# Designing a minibinder for a NIPSNAP domain-containing protein

The target is a NIPSNAP domain-containing protein from Chloroflexota.

Target sequence: MFLIRRSFKIQQGKAREAAEIITQIGRGYESLDQRRPVRVYLSGTTVPGPADTVYMEWTEEALMSAYREGNEAPDWLLDLFGKLEKIQISTEIEFFEMYSGQ

Starting binder sequence: RKFSYREIYRKMKEIQKLAEKALEEVDLSEYDEVNVLLNPNDDGTASVFIIVKDDDDPDGDLAFVLTFPLSTPLPTVAAALRAFVLEIKRRRQ

Predicted starting complex, target first:
């Protein structure tokens, strides 16, 4: 089992707007059966952490390309990425193997 | 230069097809599993990860990475991916 985290650095003051768009993207992927349940996190406003940063996390049983055959992104999903692009400064992705030691 | 999300998406779909073609042509079946992962990097490059599993290797899975500018012409990408997969095959022998 793997955890995937994408972090988004957002224009100052726009983190909640970005989180709403990122949540819509996550629900979109879920409705297309292209991702397991997506969780979205904010930090640096009501809790300690990096300011103007939004995280999207999900889990997968195998690391597979999002661009594989059968994983088509419809125009409405690409439009959401276009909206995010306008307020996003940068983005990074991290891959974690979930440790199961007992 | 900067690419829009739509331009990146289209390019990554093409890179995926080229990677799959290289894996069909080079045949890595001596590995127990082969997976492909793609990521568009924030610096205008793309990374192709080929993750292989060799049950005879006590260290587990191996990940090989090829990184190139998104602006790279697709024929050049195709040639680079083929050479990359051939090197992965050679390491098994």
């Amino acid at each position: 089992m793997f955890l995937i985290r994408r972090s988004f650095k957002i224009q100052q003051g726009k983190a909640r707007e970005a989180a709403e768009i990122i949540t819509q993207i996550g629900r979109g992927y879920e409705s297309l059966d292209q991702r397991r349940p997506v969780r979205v996190y904010l930090s640096g406003t009501t809790v300690p952490g990096p300011a103007d940063t939004v995280y999207m996390e999900w889990t997968e049983e195998a690391l597979m390309s999002a661009y594989r055959e059968g994983n088509e992104a419809p125009d409405w999903l690409l439009d959401l990425f276009g909206k995010l692009e306008k307020i996003q400064i940068s983005t990074e992705i991290e891959f974690f193997e979930m440790y199961s030691g007992q | 230069r900067k690419f829009s999300y739509r331009e990146i998406y289209r390019k990554m779909k093409e890179i995926q097809k080229l990677a799959e073609k290289a894996l069909e042509e080079v045949d890595l079946s001596e590995y127990d599993e082969v997976n492909v992962l793609l990521n568009p990097n924030d610096d205008g490059t793309a990374s192709v990860f080929i993750i292989v599993k060799d049950d005879d290797d006590p260290d587990g899975d191996l990940a090989f990475v090829l990184t190139f500018p998104l602006s790279t012409p697709l024929p050049t990408v195709a040639a680079a991916l083929r050479a990359f997969v051939l090197e992965i095959k050679r390491r098994r022998q």

Every structure and binding outcome described here comes from computational prediction rather than measurement.

## Variant 1

What happens with glutamine in place of Asn35 and lysine in place of Leu37, on the binder's first strand?

Result: Predicted affinity decreases, so the starting design remains the current lead. Gln35 hydrogen-bonds to the target's Leu63 backbone. Lys37 keeps leucine's contact with target Phe95 and adds a salt bridge to target Glu60. Partly burying these polar groups may cost more than their bonds repay.

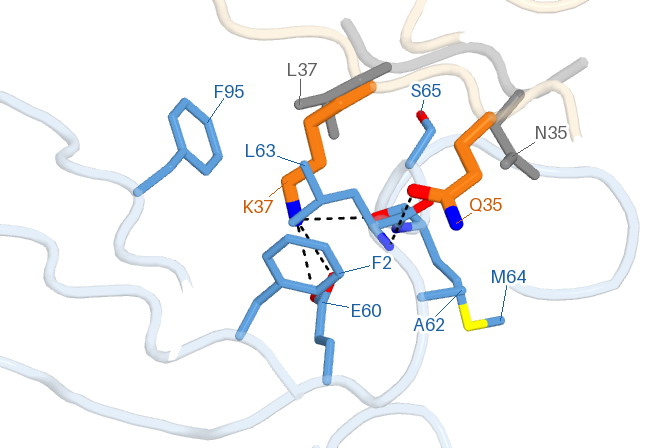
Lysine in place of Leu37 and glutamine in place of Asn35, near target Glu60, Leu63 and Phe95, with old side chains gray, new ones orange and target residues blue. Here and below, any dashes link polar atoms that lie close in one sampled model; the discussion ignores those that don't recur across predictions.

## Variant 2

How about tryptophan in place of Phe49 and arginine in place of Leu62, on the binder's second and third strands?

Result: Predicted binding is stronger, and both mutations are kept. Neither position touches the target consistently, before or after. The benefit may be indirect: binder Tyr9 gains a hydrogen bond to the target's Asn71 backbone, and binder Leu37 now meets target Met64.

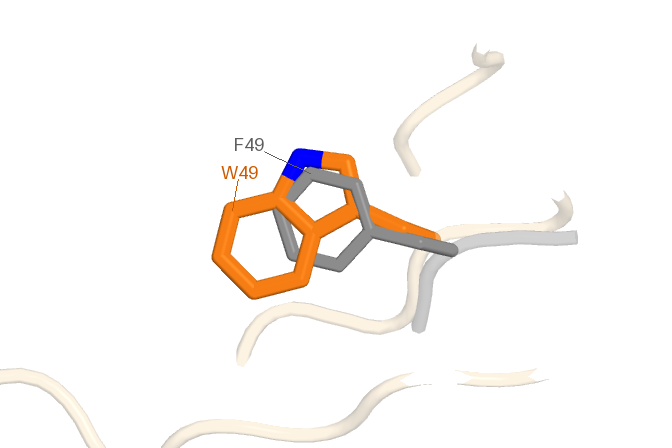
Tryptophan in place of Phe49, with no target residue near enough to draw.

## Variant 3

What follows from isoleucine in place of Arg6, in the binder's first helix, and asparagine in place of Asp42, in a loop?

Result: This variant is predicted to bind more weakly than the current lead. Ile6 gives up arginine's salt bridges to target Asp75 and Asp79. Asn42 still hydrogen-bonds to the target's Thr91 backbone but loses aspartate's packing. Either mutation could be responsible.

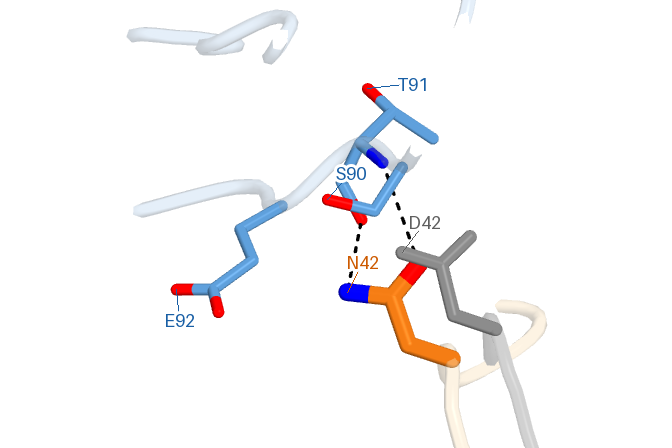
Asparagine in place of Asp42, beside target Ser90, Thr91 and Glu92.

## Variant 4

How does the binder fare with glutamate in place of Asp42 and, on its second strand, valine in place of Ile51?

Result: Predicted affinity is about the same, and the current lead stands. The longer Glu42 touches target Ser90 but loses the bond to Thr91, which thus seems dispensable here. Val51, like isoleucine, only grazes target Leu63.

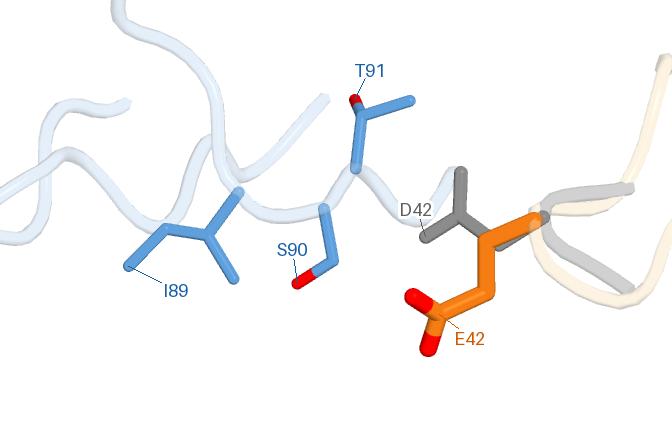
Glutamate in place of Asp42, beside target Ile89, Ser90 and Thr91.

## Variant 5

What if the binder has glycine in place of Tyr5, in its first helix, and leucine in place of Asn35?

Result: Predicted binding is weaker. Glycine removes the ring that lay against target Leu78 and Phe81, offering only a backbone hydrogen bond to target Glu85. Leu35 rests against target Leu63, but the backbone bond between binder Val36 and target Ser65 disappears. Either loss might matter.

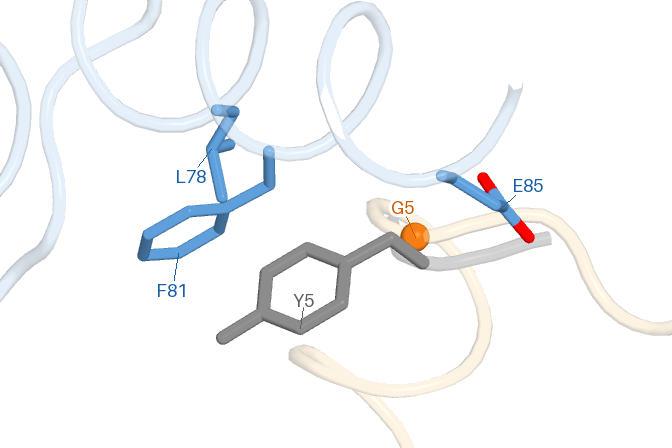
Glycine in place of Tyr5, near target Leu78, Phe81 and Glu85.

## Variant 6

What does leucine in place of the binder's Asp42 do alone?

Result: Predicted affinity decreases sharply. Leucine touches target Ser90 but neither packs against nor bonds to Thr91. Glutamate lost those contacts too, without evident harm, so the likelier problem is a hydrophobic side chain at a polar site.

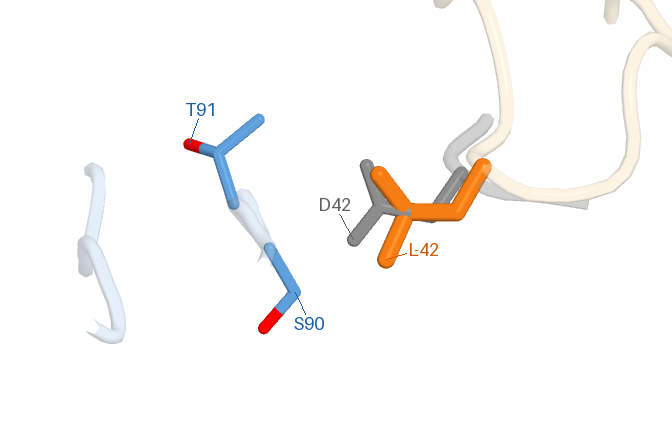
Leucine in place of Asp42, beside target Ser90 and Thr91.

## Variant 7

What comes of arginine in place of Asp61, on the binder's third strand?

Result: The variant is predicted to bind more tightly and becomes the current lead. Aspartate made no lasting contact, whereas arginine lies against target Phe2 and forms a salt bridge with target Glu97. Its length and positive charge appear to suit this aromatic and acidic patch.

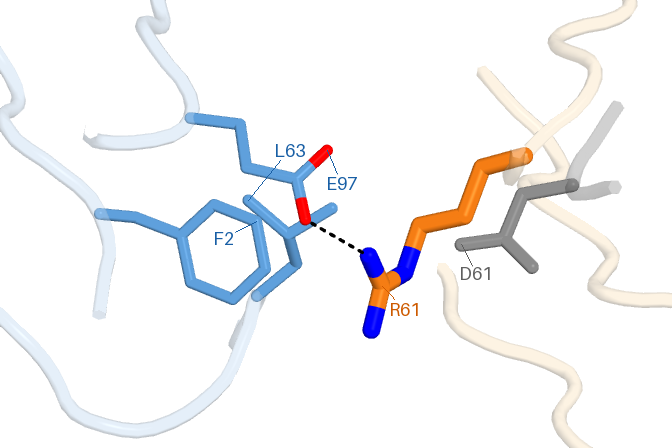
Arginine in place of Asp61, near target Phe2, Leu63 and Glu97.

## Variant 8

How does the binder respond to methionine in place of Asn35 together with leucine in place of Asp42?

Result: Predicted binding is weaker. Methionine extends asparagine's contact with target Leu63 to Phe2 and Ala62, while Leu42 again lacks the bond to target Thr91. Given its effect alone, leucine probably drives the decline.

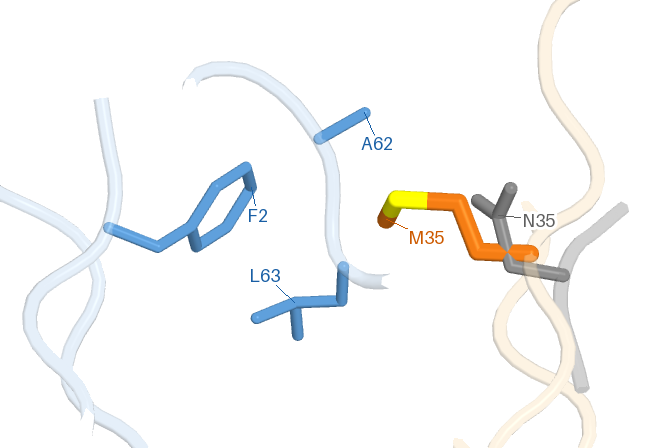
Methionine in place of Asn35, near target Phe2, Ala62 and Leu63.

## Variant 9

What about glutamine in place of the binder's Arg6, with leucine in place of Asn35?

Result: Predicted affinity decreases. Gln6 still touches target Leu78 but forfeits both salt bridges. Leu35 makes less contact with target Leu63 than asparagine did, and binder Val36 again loses its backbone bond to target Ser65.

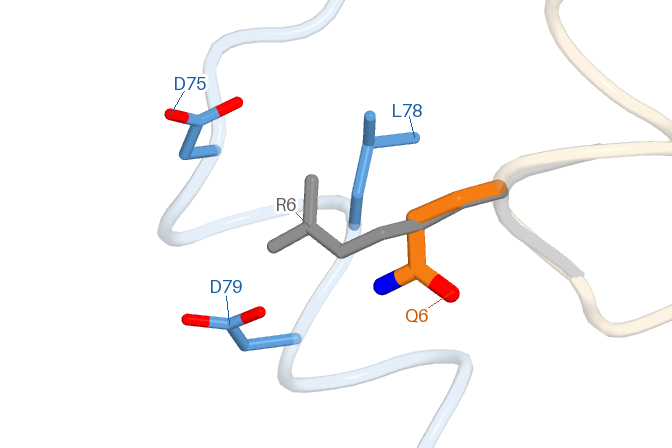
Glutamine in place of Arg6, near target Asp75, Leu78 and Asp79.

## Variant 10

And glutamine in place of the binder's Arg6 by itself?

Result: Predicted binding is essentially unchanged, and the current lead stays. Contact with target Leu78 persists, while the salt bridges vanish at little cost, perhaps because water competes for those charges. This implicates Leu35, alone or in combination, in the previous decline.

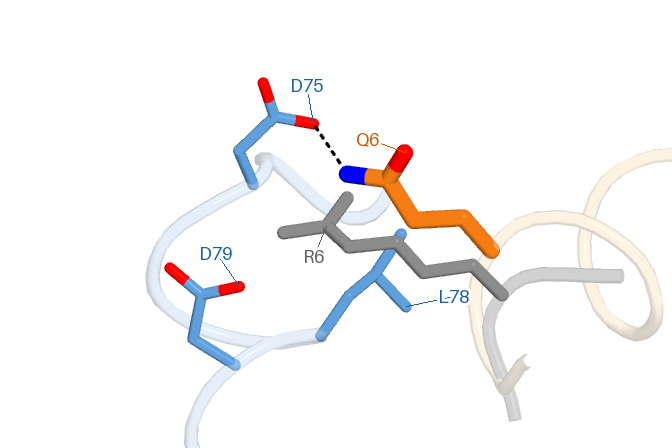
Glutamine in place of Arg6, with target Asp75, Leu78 and Asp79.

## Variant 11

What should we expect from proline in place of Tyr5 and valine in place of Ile51 in the binder?

Result: Predicted affinity increases, and both mutations join the current lead. Pro5 sits against target Phe81 and Glu85, where tyrosine met Leu78 and Phe81. Val51 preserves contact with target Leu63. Proline often suits the start of a helix and may steady this one, though its contribution is not isolated.

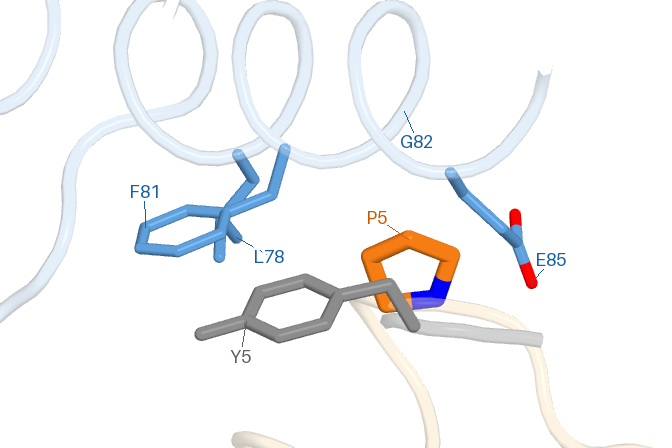
Proline in place of Tyr5, near target Leu78, Phe81 and Glu85.

## Variant 12

What is the effect of alanine in place of Leu38, on the binder's first strand?

Result: The variant is predicted to bind more weakly. Leucine packed against target Tyr67, which alanine scarcely reaches, and binder Asn39 loses its hydrogen bond to the target's Arg6. Covering that tyrosine ring seems to need hydrophobic bulk.

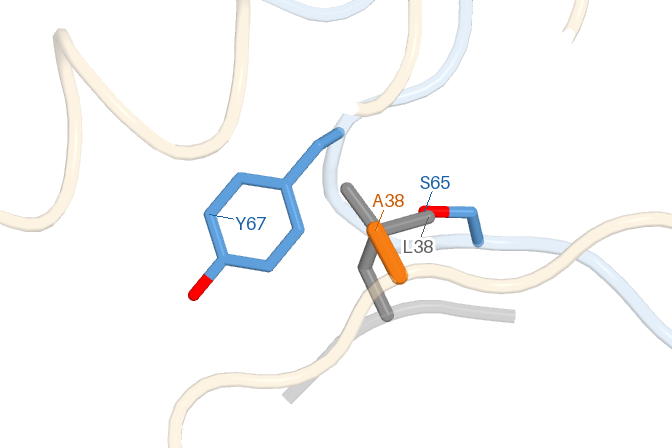
Alanine in place of Leu38, near target Ser65 and Tyr67.

## Variant 13

How about alanine in place of Val85, in the binder's second helix?

Result: Predicted affinity holds about level, and the mutation is not kept. Neither side chain makes a persistent contact with the target, which fits the outcome.

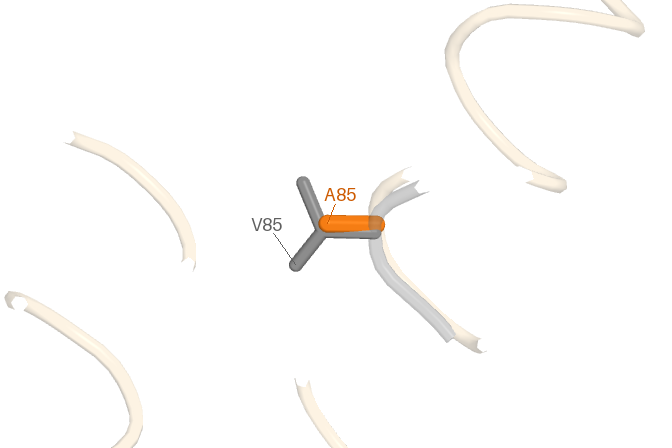
Alanine in place of Val85, with no target residue near enough to draw.

## Variant 14

What happens with alanine in place of the binder's Asn35?

Result: Little changes in predicted binding, so Asn35 stays. Alanine touches target Leu63 as asparagine does, suggesting that a small side chain suffices here.

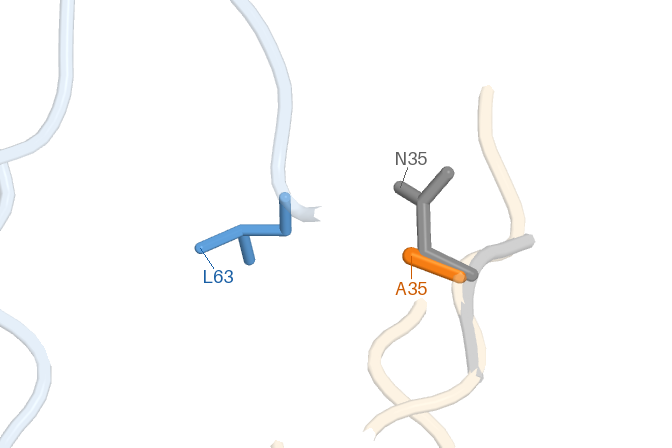
Alanine in place of Asn35, beside target Leu63.

## Variant 15

What comes of threonine in place of Asp42, with leucine in place of Ala80 in the binder's second helix?

Result: The variant is predicted to bind about as tightly as the current lead, which stands. Thr42 retains contact with target Ser90 and the bond to Thr91, while position 80 stays out of the interface. Polarity, more than charge, appears to matter at position 42.

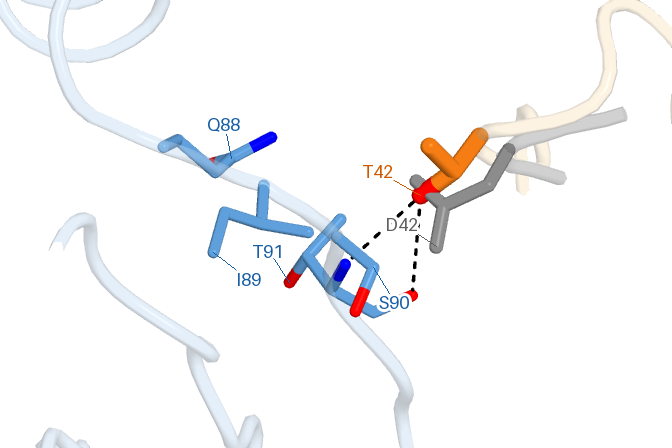
Threonine in place of Asp42, near target Gln88, Ser90 and Thr91.

## Variant 16

What follows from leucine in place of Lys13, in the binder's first helix, and glutamate in place of Asp42?

Result: Predicted affinity decreases. Leu13 still touches target Tyr67 but loses lysine's salt bridge to target Glu72 and its hydrogen bonds to the target backbone at Tyr67, Arg68 and Asn71. Glu42 keeps the bond to target Thr91 and was tolerated earlier, so losing lysine is the likelier cause.

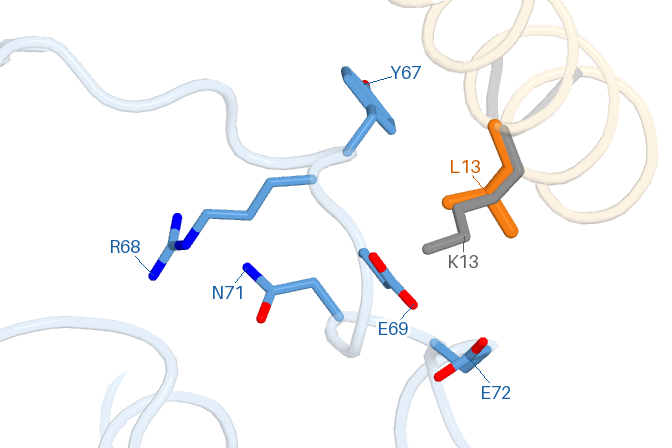
Leucine in place of Lys13, near target Tyr67, Arg68, Asn71 and Glu72.

## What does this target want from a binder?

The best design is variant 11, predicted to bind far more tightly than the start. Its new residues are Pro5, Trp49, Val51, Arg61 and Arg62.

Final sequence: RKFSPREIYRKMKEIQKLAEKALEEVDLSEYDEVNVLLNPNDDGTASVWIVVKDDDDPDGRRAFVLTFPLSTPLPTVAAALRAFVLEIKRRRQ

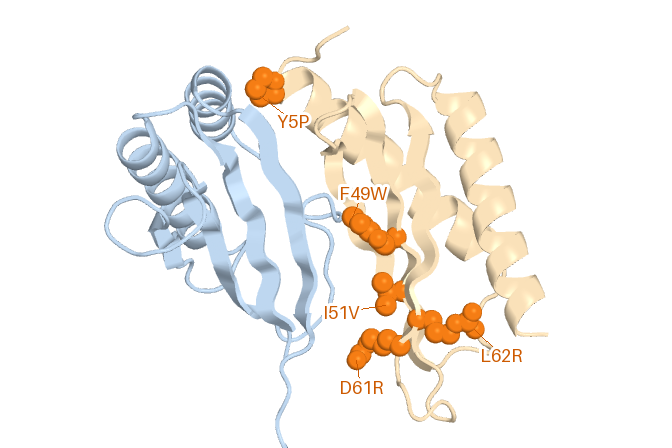
The whole final complex, with the target pale blue, the binder pale orange and side chains that differ from the start as orange spheres.

The predictions favor a binder that surrounds target Tyr67, using Tyr9, Met12, Gln16, Pro40 and a bulky hydrophobic residue at position 38. They also favor Lys13, whose charged tip binds the adjoining target loop. On the binder's strands, Val36 pairs with the target's Ser65 backbone, Leu37 and Trp49 cover target Phe95, and a long, positive Arg61 reaches target Phe2 and Glu97. Pro5, against target Phe81, was favored together with Val51, as was Trp49 with Arg62.

Binder position 42 appears to need a polar side chain such as aspartate, glutamate or threonine. Position 35 accepts asparagine or alanine, and position 6 arginine or glutamine. The predictions argue against leucine at 42 above all, and against alanine at 38. Larger residues at 35, glycine at 5, isoleucine at 6, leucine at 13 and lysine at 37 are also suspect, although each was tried only alongside another mutation.